User: The target is a Roadblock/LC7 domain-containing protein.

Target sequence: MSFQKILQPLIKDVQGAIGVIFVDADGEAVDHYSRIPEYDIKLLGAYKSIIIKNIQETSDRLELGGIREIVIFLDEAVLILSPVAEGYFLLLFMQPESNLGKGIMRLKDVIKKVREEL

Starting minibinder sequence: NEKKMRELLMLVPVPNSDGGVYVIIMQGPSDDKKKKAEEYMDEIGMSDEDREKVREALKRLQEIYDKLVNQ

Predicted complex (target, then binder):
């Protein structure tokens, strides 16, 4: 199943959005849409899945519950990691000067639509 | 020096009253990144209590980072 039609508006409608990748529980790319080469976006998705697992294990030990969202502020990017369904995550890459609120709002819309197709 | 700049990532778990956690990670804290974190906390509706915990954690991270960069 292709999620391209659901993912594409997020990147096209949010100024400064670089890419979005949909990953399964093993960190494998289900689908993506990005302005950067496919290899680069898939590698970032796999790397971030490792981070998600470590954080979830820590939260489980501390009895804090599931991850609602992870945001990462880098020098050259902002990354938002949002759960979609059991083990599935969306990872949004944006430039630091992007409109964060619009990015979050559009990401929520994408999450809802992706859930409907699962 | 380049290695020191690349390695500083802060994990800030931020639980909320609905259960679960929001996690804020910042590579090399700065005024710009802290401002972005404030915008994020506004957008997700973080409670005043949780925001203060995040601000205190970011203040401590900034102090640690400044010491590492100046060595």
């Amino acid at each position: 199943m292709s999620f391209q039609k659901i993912l594409q508006p997020l990147i096209k409608d949010v100024q400064g959005a670089i890419g979005v990748i949909f990953v399964d529980a093993d960190g494998e790319a289900v689908d993506h849409y990005s302005r950067i080469p496919e290899y680069d976006i898939k590698l970032l998705g796999a790397y971030k899945s490792i981070i998600i697992k470590n954080i979830q294990e820590t939260s489980d030990r501390l009895e804090l519950g599931g991850i609602r969202e992870i945001v990462i502020f880098l020098d050259e990017a902002v990354l938002i990691l949002s759960p979609v369904a059991e083990g599935y995550f969306l990872l949004l890459f944006m430039q630091p000067e992007s409109n964060l609120g619009k990015g979050i709002m559009r990401l929520k819309d994408v999450i809802k639509k992706v859930r409907e197709e699962l | 020096n380049e290695k020191k700049m690349r390695e500083l990532l802060m994990l800030v778990p931020v639980p909320n009253s609905d259960g679960g956690v929001y996690v804020i990670i910042m590579q090399g804290p700065s005024d710009d990144k802290k401002k972005k974190a404030e915008e994020y906390m506004d957008e997700i509706g973080m409670s005043d209590e949780d925001r203060e915990k995040v601000r205190e954690a970011l203040k401590r991270l900034q102090e640690i980072y400044d010491k590492l960069v100046n060595q």

Every structure and binding effect discussed here is a computed prediction, not a measurement.

Consider L11->V in the binder's first strand, where the leucine has no lasting contact with the target. Does it raise, lower, or preserve predicted binding?

Model: It raises predicted binding, and this becomes the working design. The valine makes no lasting contact either, and binder N16 loses its hydrogen bond to target R68, so the contacts don't explain the gain.

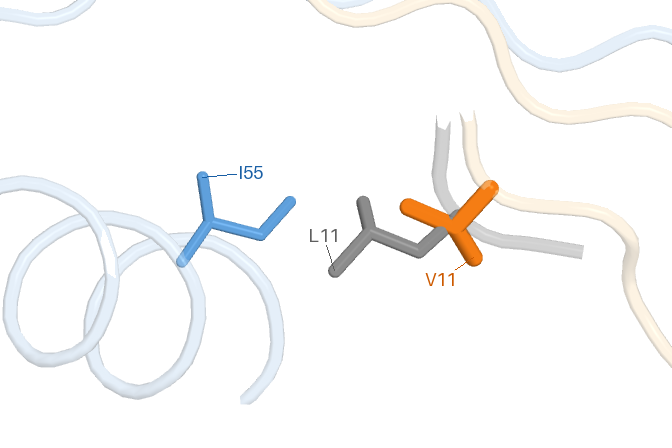
L11->V is shown with target I55, the old side chain in gray, the new one in orange and the target in blue. Here and below, any dashes link polar atoms that lie close in one sampled model; the description keeps to bonds found in a majority of the models.

User: Binder G20, in the second strand, forms a backbone hydrogen bond with target L64. Does G20->E retain, exceed, or fall short of the working design's modelled binding?

Model: It falls far short, with no reliable bound arrangement predicted. Glycine probably allows a backbone shape or close approach that a side chain obstructs. G20 stays.

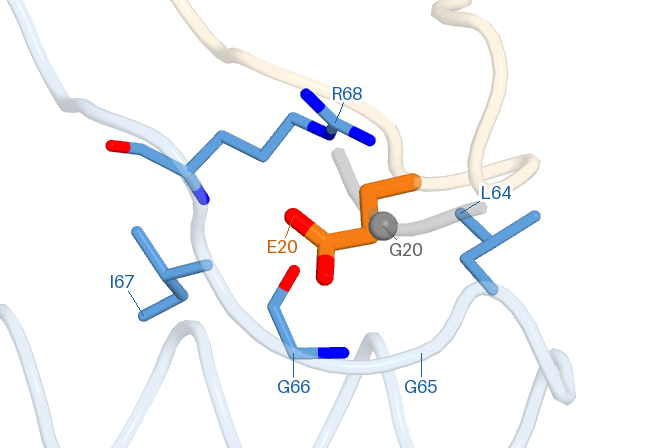
G20->E is laid onto the earlier design's pose beside target L64 through R68.

User: Binder L9, in a loop, has no persistent target contact, while I24, in the second strand, rests against target V71 and F73. Is L9->R/I24->L predicted to bind more tightly than the working design?

Model: No, far less tightly, and neither substitution is kept. No convincing complex emerges. Leucine may suit the strand less well than the beta-branched isoleucine, or arginine may disturb the binder's fold, but their effects can't be separated.

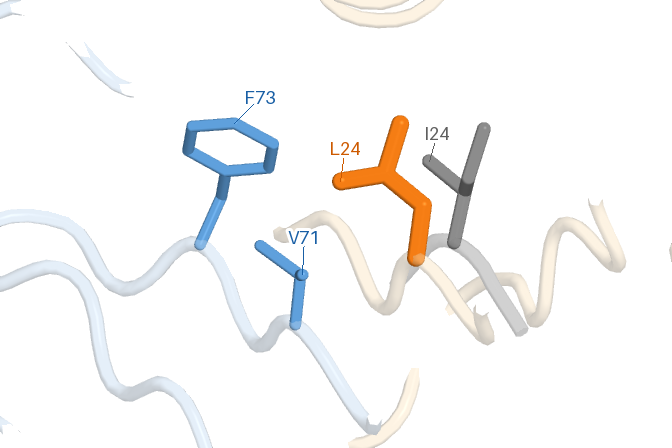
I24->L is shown with target V71 and F73.

User: Consider G20->Q, again replacing the glycine whose backbone bonds to target L64. Does predicted binding rise, fall, or hold?

Model: It falls sharply, so G20 remains. Again the binder cannot be placed with confidence. Since neutral glutamine fares as poorly as glutamate, the likely problem is losing glycine's small size or flexibility, more than adding charge.

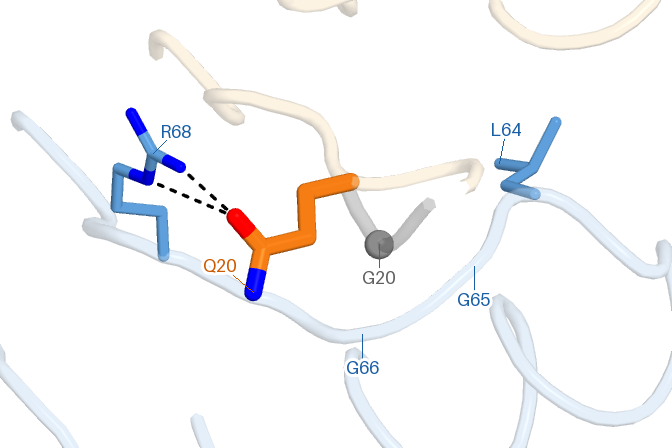
G20->Q appears beside target L64, G65, G66 and R68.

User: Binder V21, in the second strand, nestles against target L64 and I67 and pairs with the backbone of G66 and R68. Does V21->D retain, exceed, or fall short of the working design's computed binding?

Model: It falls far short and is dropped. There is no trustworthy complex to inspect, but aspartate would put a charge against nonpolar side chains, and it generally suits strands poorly.

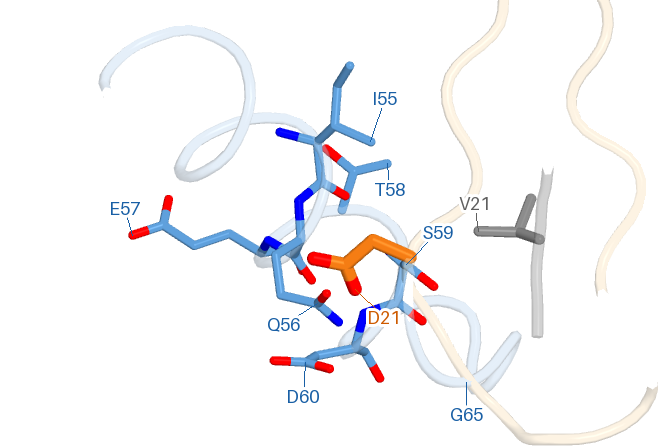
V21->D is laid onto the earlier design's pose with target I55 through D60 and G65.

User: Take that same valine, in contact with target L64 and I67. Is the V21->I variant expected to bind more tightly than the working design?

Model: Yes, more tightly, and it becomes the working design. Isoleucine keeps the same neighbours and backbone hydrogen bonds. It is also nonpolar and beta-branched, which probably explains why it fits, though the unchanged contacts don't account for an improvement.

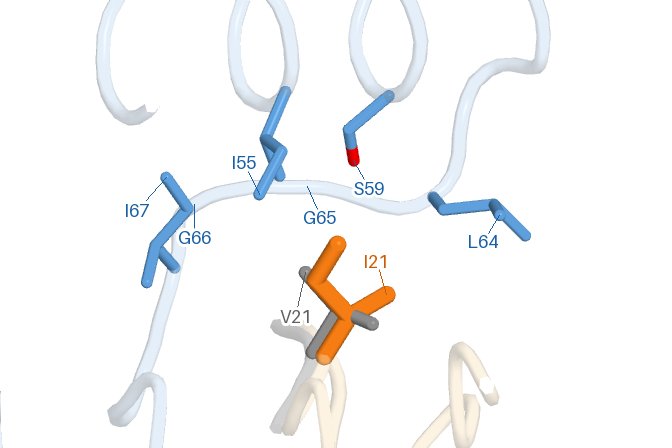
V21->I is shown among target I55, S59, L64 and I67.

User: Binder Q27, in the second strand, pairs with the backbone of target F73 and leans on L74. Does Q27->E raise, lower, or preserve predicted binding?

Model: It lowers it, so Q27 stays. Glutamate keeps both contacts, although binder P15 loses touch with target L64. The new negative charge may be unwelcome near target D75.

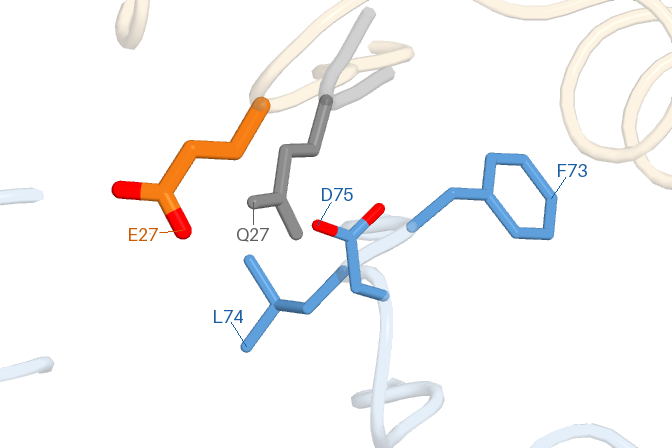
Q27->E is drawn with target F73, L74 and D75.

User: Binder E39, in the second helix, lies against target L100. Determine whether E39->L retains, exceeds, or falls short of the working design's modelled binding.

Model: It roughly retains it and is not carried forward. Leucine still meets target L100, binder K36 joins it there, and binder E43 gains a backbone hydrogen bond to target K108. Extra nonpolar character at this spot seems to offer little.

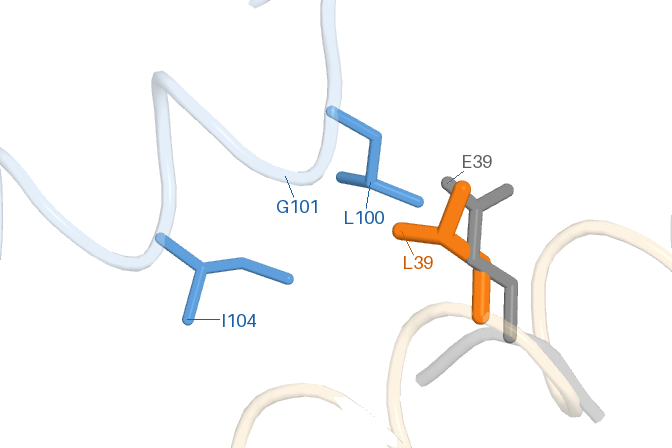
E39->L is shown beside target L100, G101 and I104.

User: Binder N16, in the first strand, contacts target R68. Binder Y40, in the second helix, hydrogen-bonds to target E69 and sits against E69, V71, L100 and I104. Is N16->S/Y40->W predicted to bind more tightly than the working design?

Model: Yes, more tightly, and both substitutions enter the working design. Serine only grazes target R68. Tryptophan keeps the bond to target E69 and the contacts with E69, V71 and I104, but not L100. Elsewhere, binder Y22 trades its contact with target E69 for a hydrogen bond to R68, binder E39 touches and hydrogen-bonds to target G101, and binder K33 loses its packing against target D75. The larger ring may cover the nonpolar patch better, but neither substitution can take the credit alone.

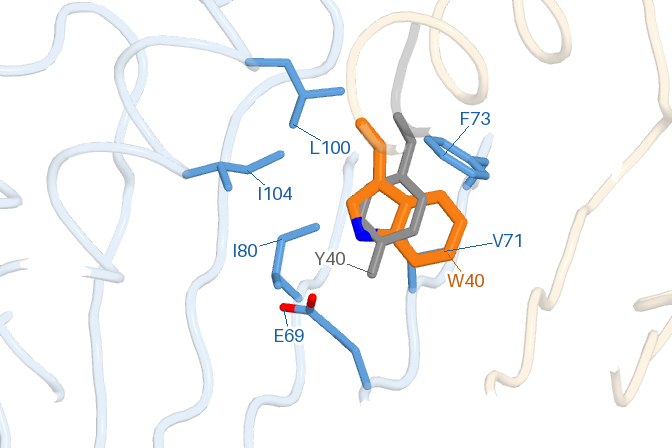
Y40->W is shown with target E69, V71, L100 and I104.

User: Consider I44->V in the binder's second helix, where isoleucine just brushes target E69, I104 and K108. Does it raise, lower, or preserve computed binding?

Model: It roughly preserves it, and I44 stays. Valine brushes the same residues, while binder W40 loses its packing against target E69. The position seems peripheral enough that a small trim matters little.

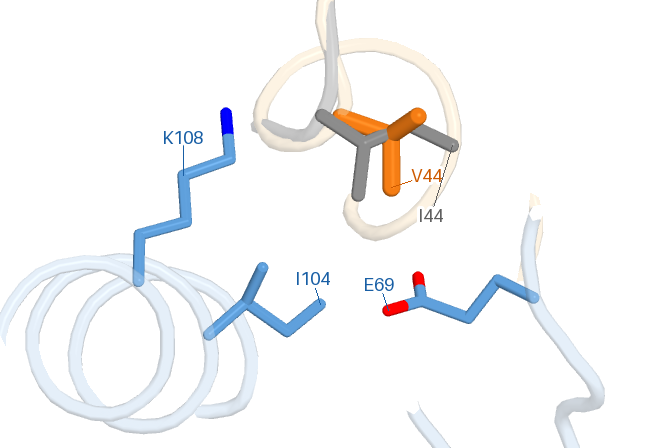
I44->V appears with target E69, I104 and K108.

User: Binder I25, in the second strand, pairs with the backbone of target V71 and F73 and touches I72. Does I25->L retain, exceed, or fall short of the working design's predicted binding?

Model: It retains about the same predicted binding and is not adopted. Leucine makes the same contacts, though binder E39 stops resting on target G101. Either nonpolar side chain apparently serves beside target I72.

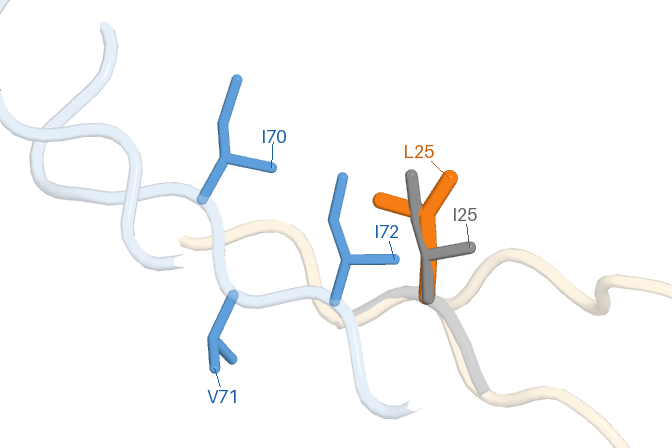
I25->L is drawn alongside target I70, V71 and I72.

User: Binder R6, in the first helix, only skims target D75, while binder W40 hydrogen-bonds to target E69 and covers E69, V71 and I104. Is R6->I/W40->N expected to bind more tightly than the working design?

Model: No, far less tightly, so both are discarded. Isoleucine makes no lasting target contact. Asparagine still bonds to target E69 and touches I104, but no longer packs against V71 or E69, although binder I44 now meets target E69. Losing the ring's broad surface is a plausible cause, but removing the arginine may contribute too.

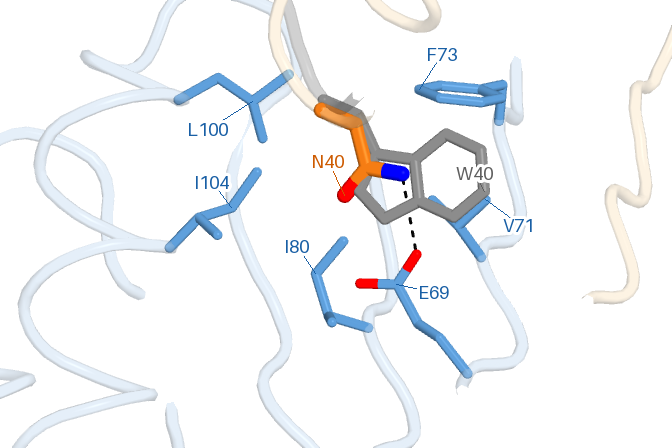
W40->N is shown with target E69, V71, L100 and I104.

User: Binder I21 now touches target I67 and pairs with the backbone of G66 and R68. Consider the reversal, I21->V. Does modelled binding rise, fall, or hold?

Model: It holds about level, and the working design keeps I21. Valine retains the backbone bonds and touches target L64 and I67, while binder W40 loses its packing against target E69. Isoleucine's earlier advantage may therefore depend on the surrounding sequence.

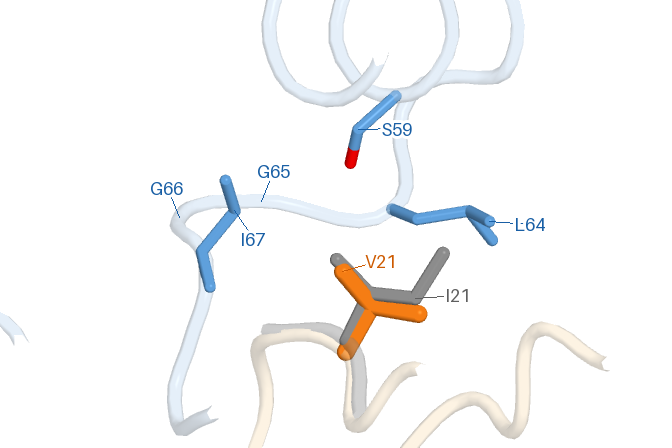
I21->V appears among target S59, L64, G66 and I67.

User: Binder M10, in the first strand, has no sustained target contact, and D18, in a loop, only just reaches target R68. Determine whether M10->F/D18->E retains, exceeds, or falls short of the working design's predicted binding.

Model: It exceeds it and becomes the working design. Glutamate forms a salt bridge with target R68, probably helped by its longer reach. Phenylalanine makes no sustained target contact but could affect the binder's fold, so the gain belongs to the pair.

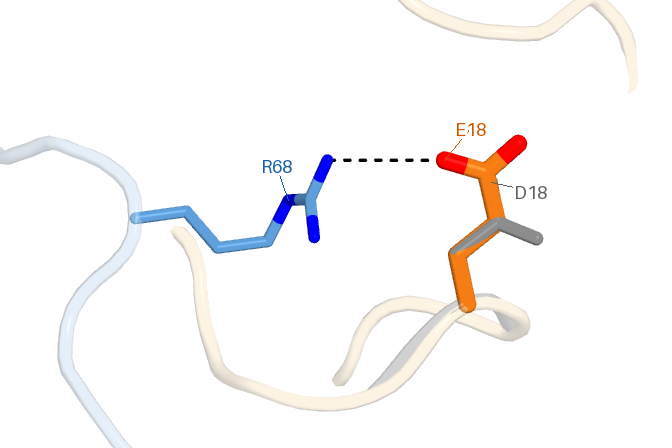
D18->E is shown with target R68.

User: Binder M26, in the second strand, lies against target F73. Is M26->Q predicted to bind more tightly than the working design?

Model: No, less tightly, so M26 stays. Glutamine makes only glancing contact with target F73. Although similar in length, its polar side chain is probably a poorer partner for an aromatic ring than methionine's.

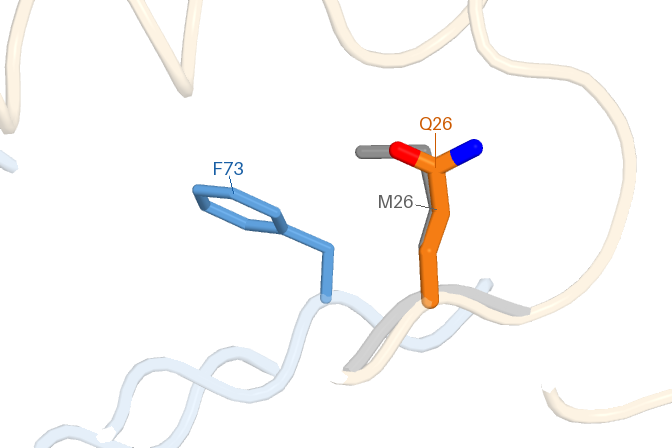
M26->Q is drawn beside target F73.

User: Binder V23, in the second strand, contacts target I55 and I70 and pairs with the backbone of E69 and V71. Does V23->Q raise, lower, or preserve computed binding?

Model: It lowers it, and V23 remains. Glutamine keeps the backbone bonds and the contact with target I70, and hydrogen-bonds to T58, but loses I55. Binder L9 also gains contact with target I50. These additions apparently don't repay putting a polar group in a nonpolar site.

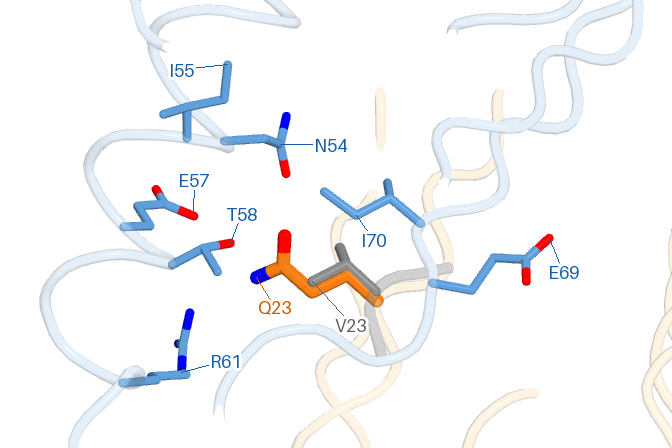
V23->Q is shown with target I55, T58, E69 and I70.

User: Which design is best overall?

Model: The one carrying M10->F/L11->V/N16->S/D18->E/V21->I/Y40->W. It is predicted to bind far better than the start, with a confidently modelled interface.

Final sequence: NEKKMRELLFVVPVPSSEGGIYVIIMQGPSDDKKKKAEEWMDEIGMSDEDREKVREALKRLQEIYDKLVNQ

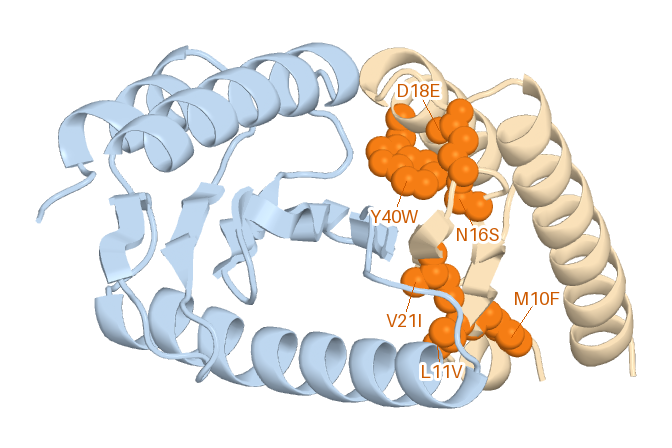
The whole final complex shows the target in pale blue and the binder in pale orange, with side chains that differ from the start as orange spheres.

User: What does this target want from a binder?

Model: The predictions favor a binder strand, here G20 through Q27, that pairs backbone to backbone with the target from L64 to F73. Along it they favor glycine at 20, isoleucine or valine at 21 against target I67, and valine at 23 against target I55 and I70. Binder position 25 accepts isoleucine or leucine beside target I72, while binder I24 and M26 supply nonpolar cover for target F73.

From the binder's second helix, they appear to favor a large aromatic residue at 40 over target V71 and I104, though that position only changes alongside another. Binder positions 39 and 44 seem more tolerant. Around this core, the best model has complementary charges, with binder E18 meeting target R68, and binder R6 and K33 meeting target D75.

The predictions argue against long side chains at binder position 20, charged or polar replacements at 21, 23 and 26, and a negative charge at 27, near target D75.